The target is a DUF4365 domain-containing protein from Candidatus Taylorbacteria, or possibly one domain of it: MKKLKMKSREEIARINYLIGVTSREVGHGNERRVVAAYTTDCPKGSCPPWIKSVRLANQQEDRAGTDIVFEVSSDSRHDKVLLQVKSSKAGQGKFQSKQRDGRVDRRIVTAIIHPKYDFCMIRKIITPIISAEWRRMLLKD

The starting design is a helical minibinder of 78 residues: SAEEEIKEALVEKLGEPSVEYAASDIEDYEEKDGMSIDEAADKLKKEVDENPKLDDDEKIVRKLYYKVIAQILKILEN

The predicted pose of the binder on its target:
């Protein structure tokens, strides 16, 4: 029989700190993987020609809620689609709640990235999300 | 309880499937091979590093999950 102990306030705080630090590091790793996914060859597909560049958000964009910027273009039309990368449905839901409350720009799209996704899967998940938002932007014009 | 509170934080911040897989992998080595939590986590990190199908950042992210889950399991055991 395993000994059951009530955890102290300090132990719970330490665990929450470890979770927070780890979550931040995971997020940075997944953001880099998204950028890399659009610069690396994939046997089942290539980067769509209308995605001109994919980059990490700068400091100002990051503070506003953006992790990744997709520069998209056809002919003379040039747009930016903004992405926030999440590790969980709960984190995505909280971000979207902030958008509904007006605390974060509603035009920032989200995607959930899991450690098991390779670059092909990352493109398969993210490209349709970017395309749908860009189409929405074009139709509003 | 404290354990439930910690699990909710893990799922929220790191994602339920990934947390569950990391915890199960560690527990499997403990139960089936008699490893300590640290031995299991080290073995799993080595398996990640040796997998040629994984990109460098994928290896980093997977190892981060084993690291944090191992640390938490050790704290909860005491």
């Amino acid at each position: 029989m395993k000994k059951l102990k009530m955890k102290s306030r300090e132990e719970i705080a330490r665990i929450n700190y470890l979770i927070g630090v780890t979550s931040r590091e995971v997020g940075h790793g997944n953001e880099r993987r998204v950028v890399a996914a659009y610069t690396t060859d994939c046997p089942k597909g290539s980067c769509p020609p209308w995605i001109k560049s994919v980059r990490l958000a700068n400091q100002q964009e990051d503070r506003a809620g953006t992790d990744i910027v997709f520069e998209v273009s056809s002919d003379s039309r040039h747009d930016k689609v903004l992405l926030q990368v999440k590790s969980s449905k709960a984190g995505q839901g909280k971000f979207q709640s902030k958008q509904r409350d007006g605390r974060v720009d509603r035009r920032i799209v989200t995607a959930i990235i899991h450690p098991k996704y390779d670059f092909c899967m990352i493109r398969k998940i993210i490209t349709p999300i970017i395309s749908a938002e860009w189409r929405r932007m074009l139709l509003k014009d | 309880s404290a354990e439930e509170e910690i699990k909710e934080a893990l799922v929220e911040k790191l994602g339920e499937p990934s947390v569950e897989y990391a915890a199960s992998d560690i527990e499997d080595y403990e139960e089936k091979d008699g490893m300590s939590i640290d031995e299991a986590a080290d073995k799993l990190k080595k398996e990640v590093d040796e997998n040629p199908k994984l990109d460098d950042d994928e290896k980093i992210v997977r190892k981060l999950y084993y690291k944090v889950i191992a640390q938490i399991l050790k704290i909860l055991e005491n």

The site runs along a target helix, from hydrophobic Ile12, Ile15, Leu18 and Ile19, past Thr22 and Val26, to positively charged Arg32 and Arg33. Target loops around Lys7, Ser88 and Pro115 flank it. The binder meets this surface mainly with helices 1 and 4. All structures and binding effects here are predictions, not measurements, and may be mistaken.

Problem. How does the starting design respond to Ala2→Gln + Val61→Ile, in helices 1 and 4?

Solution. Computed binding goes up, and this variant becomes the working design. Gln2 keeps alanine's contact with target Ile12, reaches Met6 and Lys7, and hydrogen-bonds to the Lys7 backbone. Ile61 retains target Val26, Gly29 and Pro115 and adds Asn30. Both larger side chains plausibly fill available space, though their contributions cannot be separated.

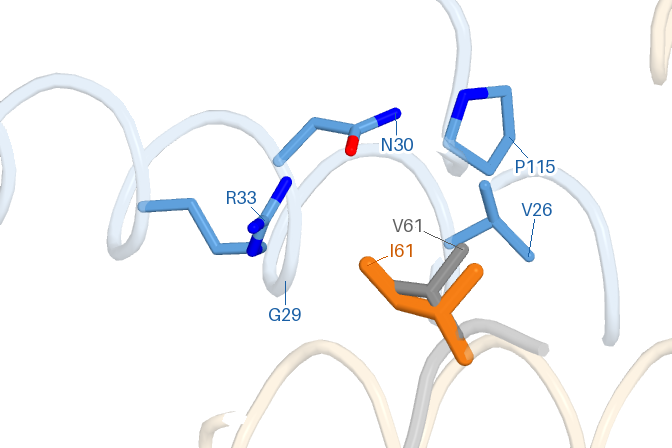
Val61→Ile near target Val26, Gly29, Asn30 and Pro115, with the old side chain gray, the new one orange and target residues blue. Here and below, any dashes link polar atoms that lie close in one sampled model; only those that persist from model to model count as bonds in the text.

Problem. What follows from Glu58→Ser + Gln71→Glu, both in helix 4?

Solution. Predicted affinity is higher, and both mutations are carried forward. Position 58 trades its salt bridge with target Arg33 for a hydrogen bond, while Glu71 only grazes target Leu18, where glutamine rested. Binder Asp55 also loses its bridge to Arg33, and Ile75 gains target Glu11. These contacts do not readily explain the improvement.

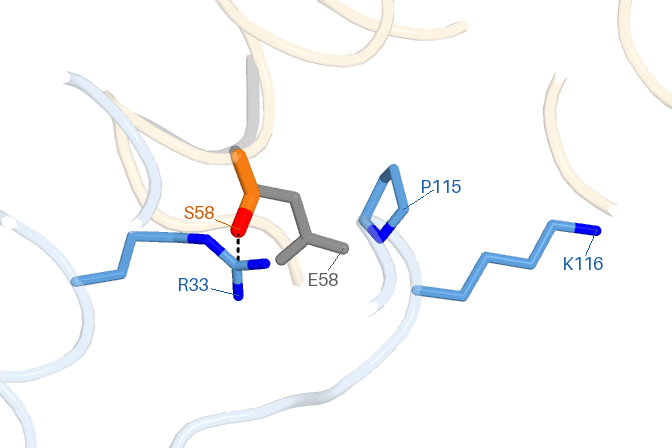
Glu58→Ser beside target Arg33, Pro115 and Lys116.

Problem. How does Asp55→Ile + Arg62→Leu, in a loop and helix 4, compare?

Solution. It ranks far lower and is dropped. Ile55 leaves target Phe119 for Arg33, which it contacts and hydrogen-bonds through the backbone. Leu62 keeps target Lys116 and adds Pro115. However, the whole binder shifts, and its Gln2 loses target Met6 while its Lys13 loses a hydrogen bond to target Ser23. Removing an acid near the target's arginines may contribute.

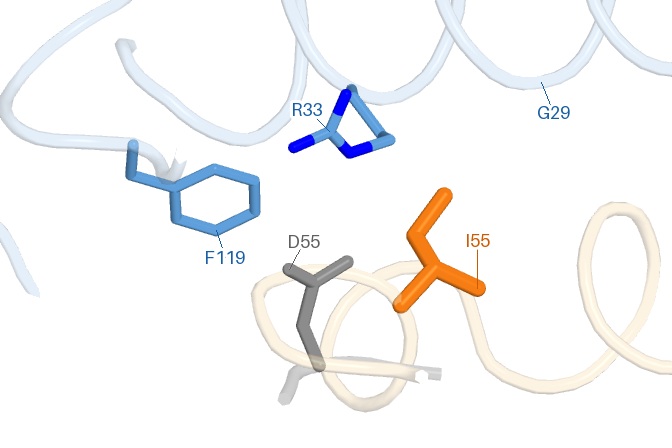
Asp55→Ile with target Gly29, Arg33 and Phe119.

Problem. What about Ile6→Met + Asp57→Tyr, in helices 1 and 4?

Solution. The variant is much less likely to bind, by the model, which cannot place it reliably. In the working design, Ile6 rests on target Ile15, and Asp57 lies against target Arg32 and Arg33, forming a salt bridge with Arg32. Tyrosine cannot supply that charge, and flexible methionine may fit less snugly. Either could be responsible.

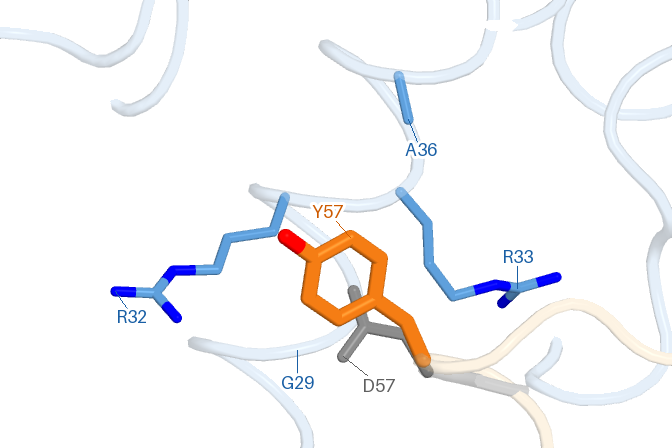
Asp57→Tyr near target Arg32, Arg33 and Ala36.

Problem. Where does Tyr21→Phe + Leu64→Tyr, in helices 2 and 4, leave the design?

Solution. Predicted binding is essentially unchanged, so the working design stays. Phe21 extends from target Lys116 to His114 and Pro115. Tyr64 keeps target Glu25 but exchanges Val26 for Thr22. Binder Lys13 and Leu76 lose backbone hydrogen bonds to the target, so gains and losses may cancel.

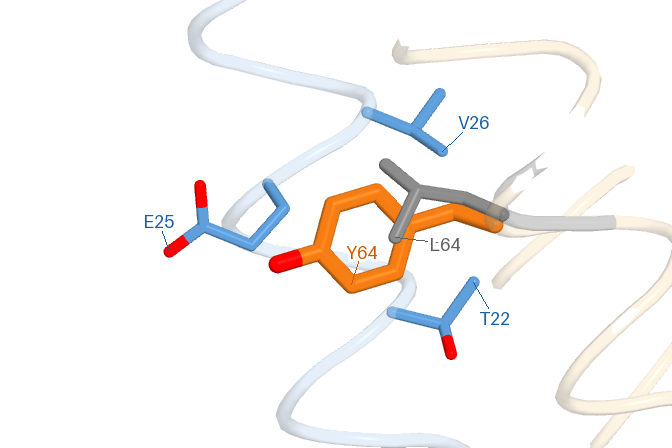
Leu64→Tyr beside target Thr22, Glu25 and Val26.

Problem. What happens with Ser58→Glu + Leu64→Tyr?

Solution. Computed binding goes down, and neither mutation is kept. Binder Glu58 and Asp55 recover their salt bridges with target Arg33, and Tyr64 again contacts target Thr22 and Glu25. Since Tyr64 was tolerated alongside Phe21, suspicion falls on Glu58. Extra salt bridges need not help, perhaps because charged groups must shed water to form them.

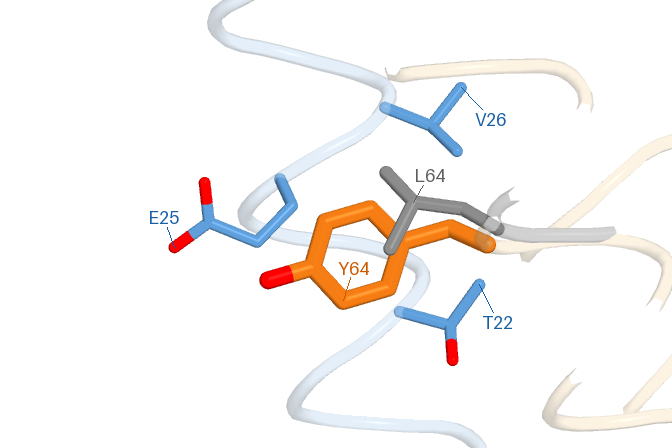
Leu64→Tyr against target Thr22, Glu25 and Val26.

Problem. How does Leu14→Lys + Val68→Ile, in helices 1 and 4, fare?

Solution. Predicted affinity is far lower, and no dependable binding arrangement emerges. Leu14 had covered target Thr22, Ser23 and Val26, while Val68 sat on target Leu18 and Thr22. Lysine may bury a charge in this largely nonpolar patch, and isoleucine may crowd it. The working design stands.

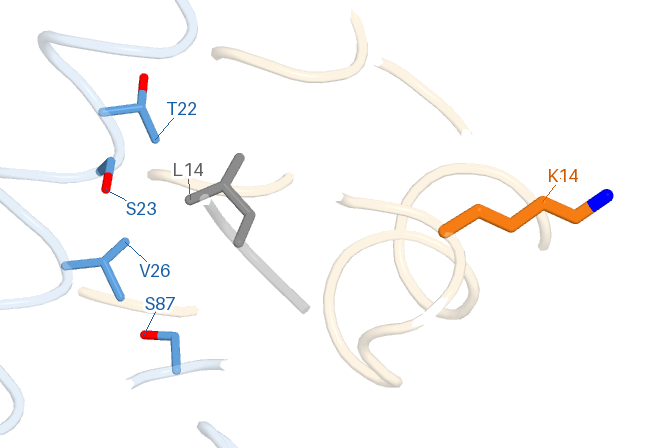
Leu14→Lys, with the variant laid onto the earlier design's pose, near target Thr22, Ser23, Val26 and Ser87.

Problem. What is the effect of Gln2→Met + Asp57→Glu?

Solution. This variant ranks lower and is set aside. Met2 retains only target Ile12, giving up Met6, Lys7 and the backbone hydrogen bond, which its side chain cannot donate. Glu57 preserves aspartate's contacts, including the bridge to target Arg32. That points toward position 2, although a cost from the longer acid remains possible.

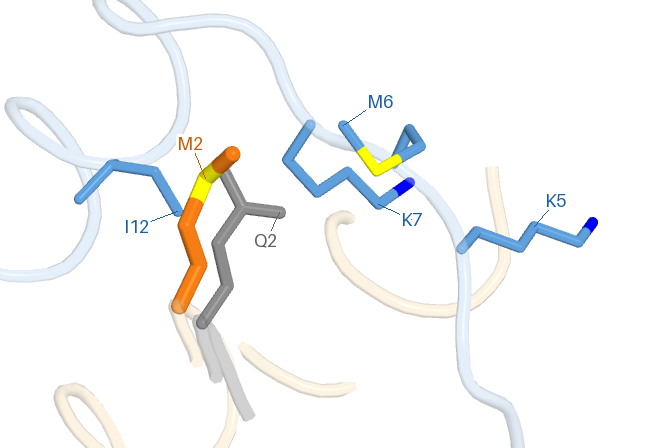
Gln2→Met near target Met6, Lys7 and Ile12.

Problem. How do the charges introduced by Tyr21→Asp + Leu64→Lys play out?

Solution. Predicted affinity is about the same, and the working design remains. Asp21 replaces tyrosine's packing on target Lys116 with a salt bridge. Lys64 forms another with target Glu25 but loses Val26. At target Arg33, binder Asp55 regains its bridge and Ser58 loses its hydrogen bond. Charge pairing apparently just offsets what is surrendered.

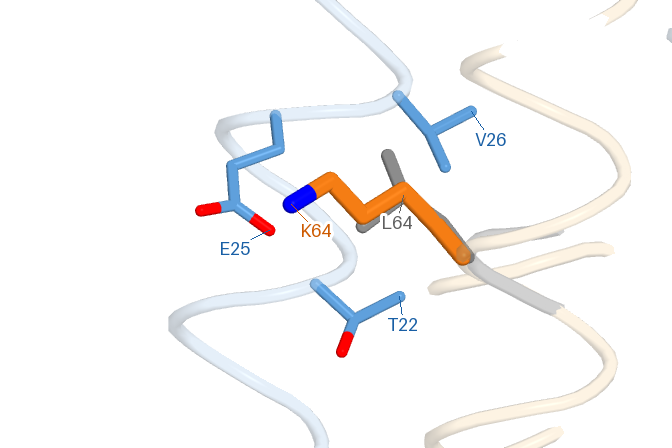
Leu64→Lys with target Thr22, Glu25 and Val26.

Problem. What does Arg62→Phe, in helix 4, do on its own?

Solution. Predicted binding is improved, making this the working design. Arginine touched only target Lys116, whereas phenylalanine also lies against Pro115. Aromatic rings pack well on proline, and a positive charge beside lysine disappears. Leu62 made the same contacts in a variant that ranked far lower, so either the ring matters or the accompanying Ile55 caused that drop. Elsewhere, binder Val11 gains a backbone hydrogen bond to target Ser88, and Asp55 bridges to target Arg33 as Ser58 loses its hydrogen bond there.

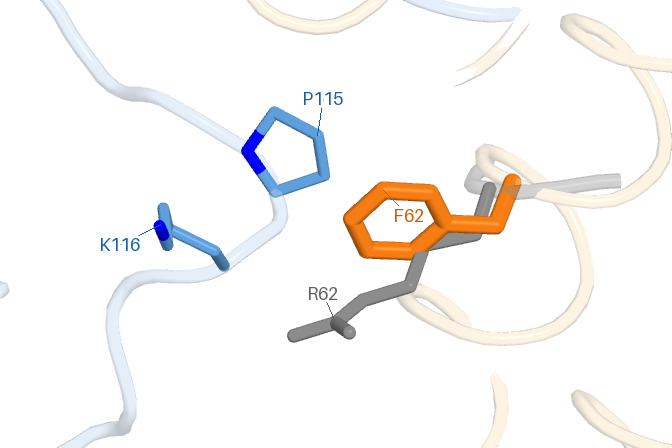
Arg62→Phe beside target Pro115 and Lys116.

Problem. What comes of Glu12→Asp + Val68→Asn, in helices 1 and 4?

Solution. Computed binding goes down sharply, and the variant is discarded. Asp12 keeps target Ser88 and Ala90 but loses the salt bridge to Lys94, probably because it is shorter. Asn68 stays on target Leu18 and hydrogen-bonds to Thr22, yet brings a polar amide into hydrophobic surroundings. Neighbouring binder Ile72 loses target Ile19. Both mutations could carry a cost.

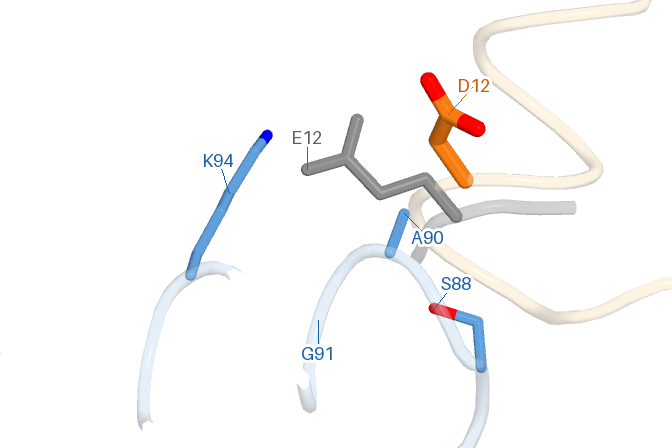
Glu12→Asp near target Ser88, Ala90 and Lys94.

Problem. How does Lys45→Glu + Leu64→Thr, in helices 3 and 4, rank?

Solution. It ranks lower and is not adopted. Position 45 has no lasting target contact with either side chain. Thr64 touches target Thr22 in place of leucine's Glu25. Threonine is small and less suited to helices, which may matter, but an indirect effect of the charge reversal cannot be excluded.

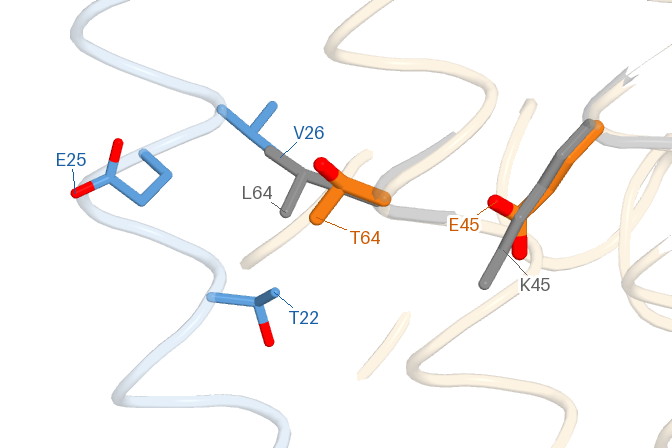
Leu64→Thr, from the variant also carrying Lys45→Glu, with target Thr22, Glu25 and Val26.

Problem. What does Asp25→Gln, in helix 2, change?

Solution. Computed binding holds about level, and Asp25 stays. Neither side chain engages the target consistently, which likely explains the indifference. Binder Glu71 gains a salt bridge to target Arg14, while Val11 and Tyr65 lose target Ser88 and Pro115, respectively.

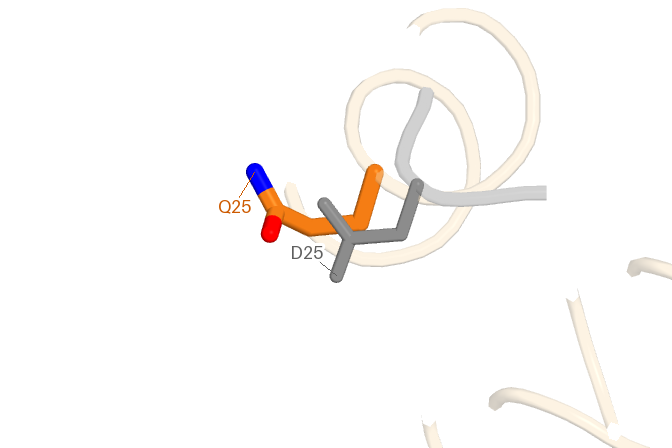
Asp25→Gln, with no target residue close enough to be drawn.

Problem. And Leu14→Pro, in helix 1?

Solution. Predicted binding is greatly reduced, so leucine remains. Proline gives up the contacts with target Thr22 and Ser23, and binder Val11 and Glu12 lose their backbone hydrogen bonds to target Ser88. Lacking an amide hydrogen, proline probably distorts the helix as well. Together with the Lys14 variant, this suggests a need for a helix-compatible hydrophobic residue.

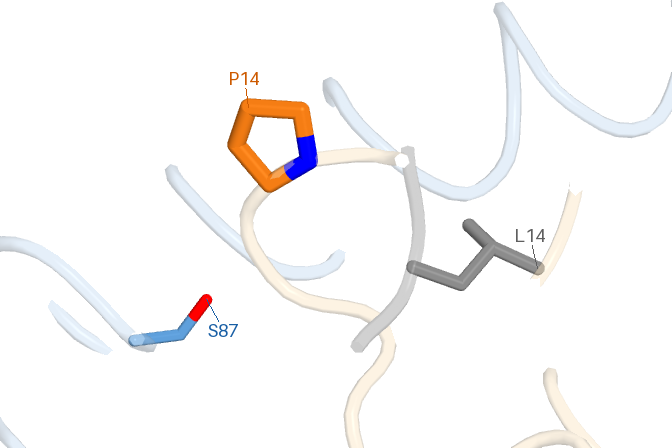
Leu14→Pro near target Ser87, with the old binder laid onto the new pose.

Problem. What results from Val11→Lys + Glu16→Lys, in helices 1 and 2?

Solution. The model finds this variant much less likely to bind, and it is dropped. Valine's backbone hydrogen bond to target Ser88 gives way to a glancing contact, and binder Glu12 loses target Ala90. Position 16 has no persistent target contact before or after. Added positive charge may be unwelcome against a lysine-rich target, but the contacts alone hardly explain so large a fall.

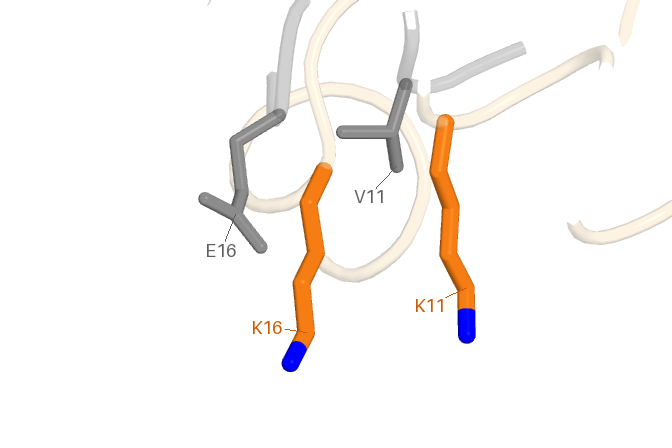
Val11→Lys + Glu16→Lys, with no target residue near enough to be shown.

Problem. How does Ser24→Asp + Lys32→Asn, both in helix 2, compare?

Solution. Predicted binding is much as before, and the working design stays. Neither position holds a contact with the target in either form, although binder Ser58 stops packing against target Arg33. Making this part of the binder more negative brings no evident benefit.

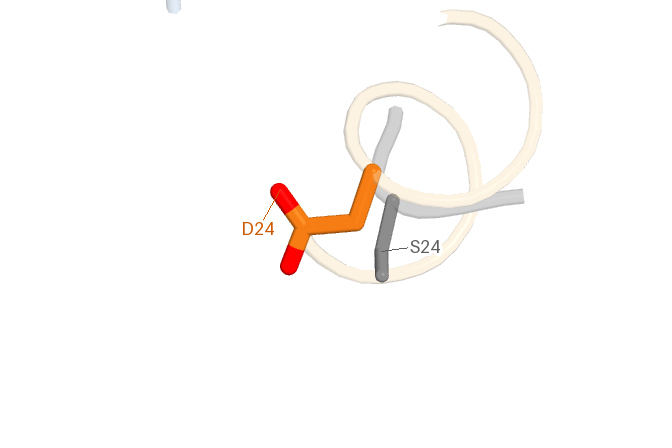
Ser24→Asp, with no target residue within drawing range.

Problem. What is the outcome of Tyr21→Ile + Leu64→Thr?

Solution. Predicted affinity is much lower. Tyr21 hydrogen-bonds to target Lys116 in the working design, whereas isoleucine loses touch with the target. Thr64 keeps target Glu25 and adds Thr22. The fall exceeds that of the other Thr64 variant, hinting that Ile21 adds a cost. Phe21 and Asp21, both in tolerated variants, still reached Lys116.

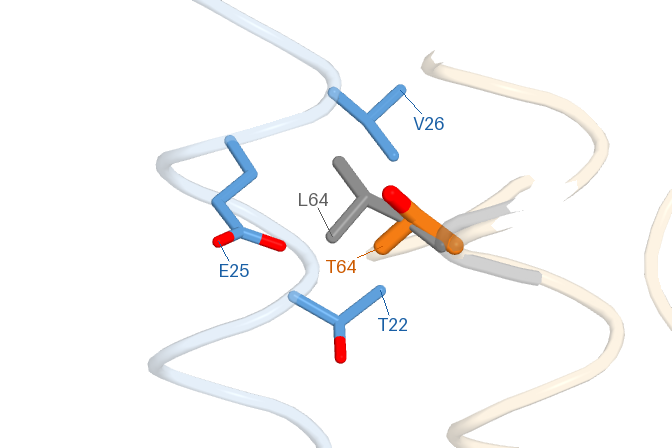
Leu64→Thr near target Thr22, Glu25 and Val26.

The best design overall carries Ala2→Gln + Glu58→Ser + Val61→Ile + Arg62→Phe + Gln71→Glu. It ranks far higher than the start, and its interface is predicted with confidence: SQEEEIKEALVEKLGEPSVEYAASDIEDYEEKDGMSIDEAADKLKKEVDENPKLDDDSKIIFKLYYKVIAEILKILEN

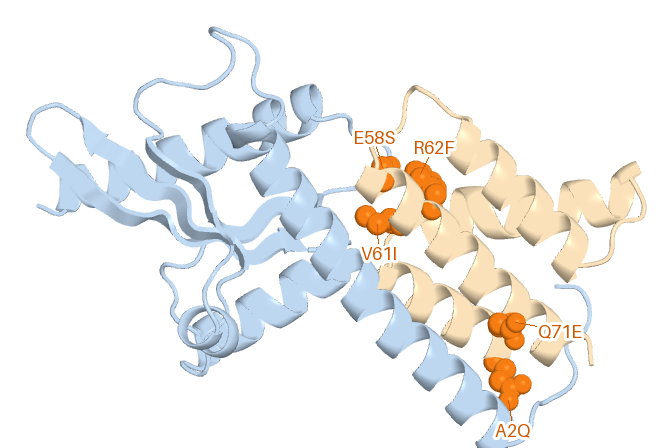
The final complex, with the target pale blue, the binder pale orange and side chains that differ from the start as orange spheres.

The predictions favor a hydrophobic strip along the target helix: binder Ile6, Leu10, Ile72, Ile75 and Leu76 around target Ile15 and Ile19, with Leu14, Ile61, Tyr65 and Val68 spanning target Leu18 to Asn30. They also favor aromatic Phe62 against target Pro115 and Lys116.

Around that strip, they favor specific polar partners: Gln2 for the target Lys7 backbone, a long acid at 12 for target Lys94, and acids at 55 and 57 with a small serine at 58 near target Arg32 and Arg33. Binder positions 21 and 64 appear more flexible, provided 21 reaches target Lys116 and 64 is larger than threonine.

The clearest thing to avoid is proline at 14. Lysine at 11, 14 or 16, isoleucine or asparagine at 68, methionine at 6, and uncharged replacements at 55 or 57 also look risky, though each appears only alongside another mutation. Extra salt bridges alone do not reliably raise predicted affinity.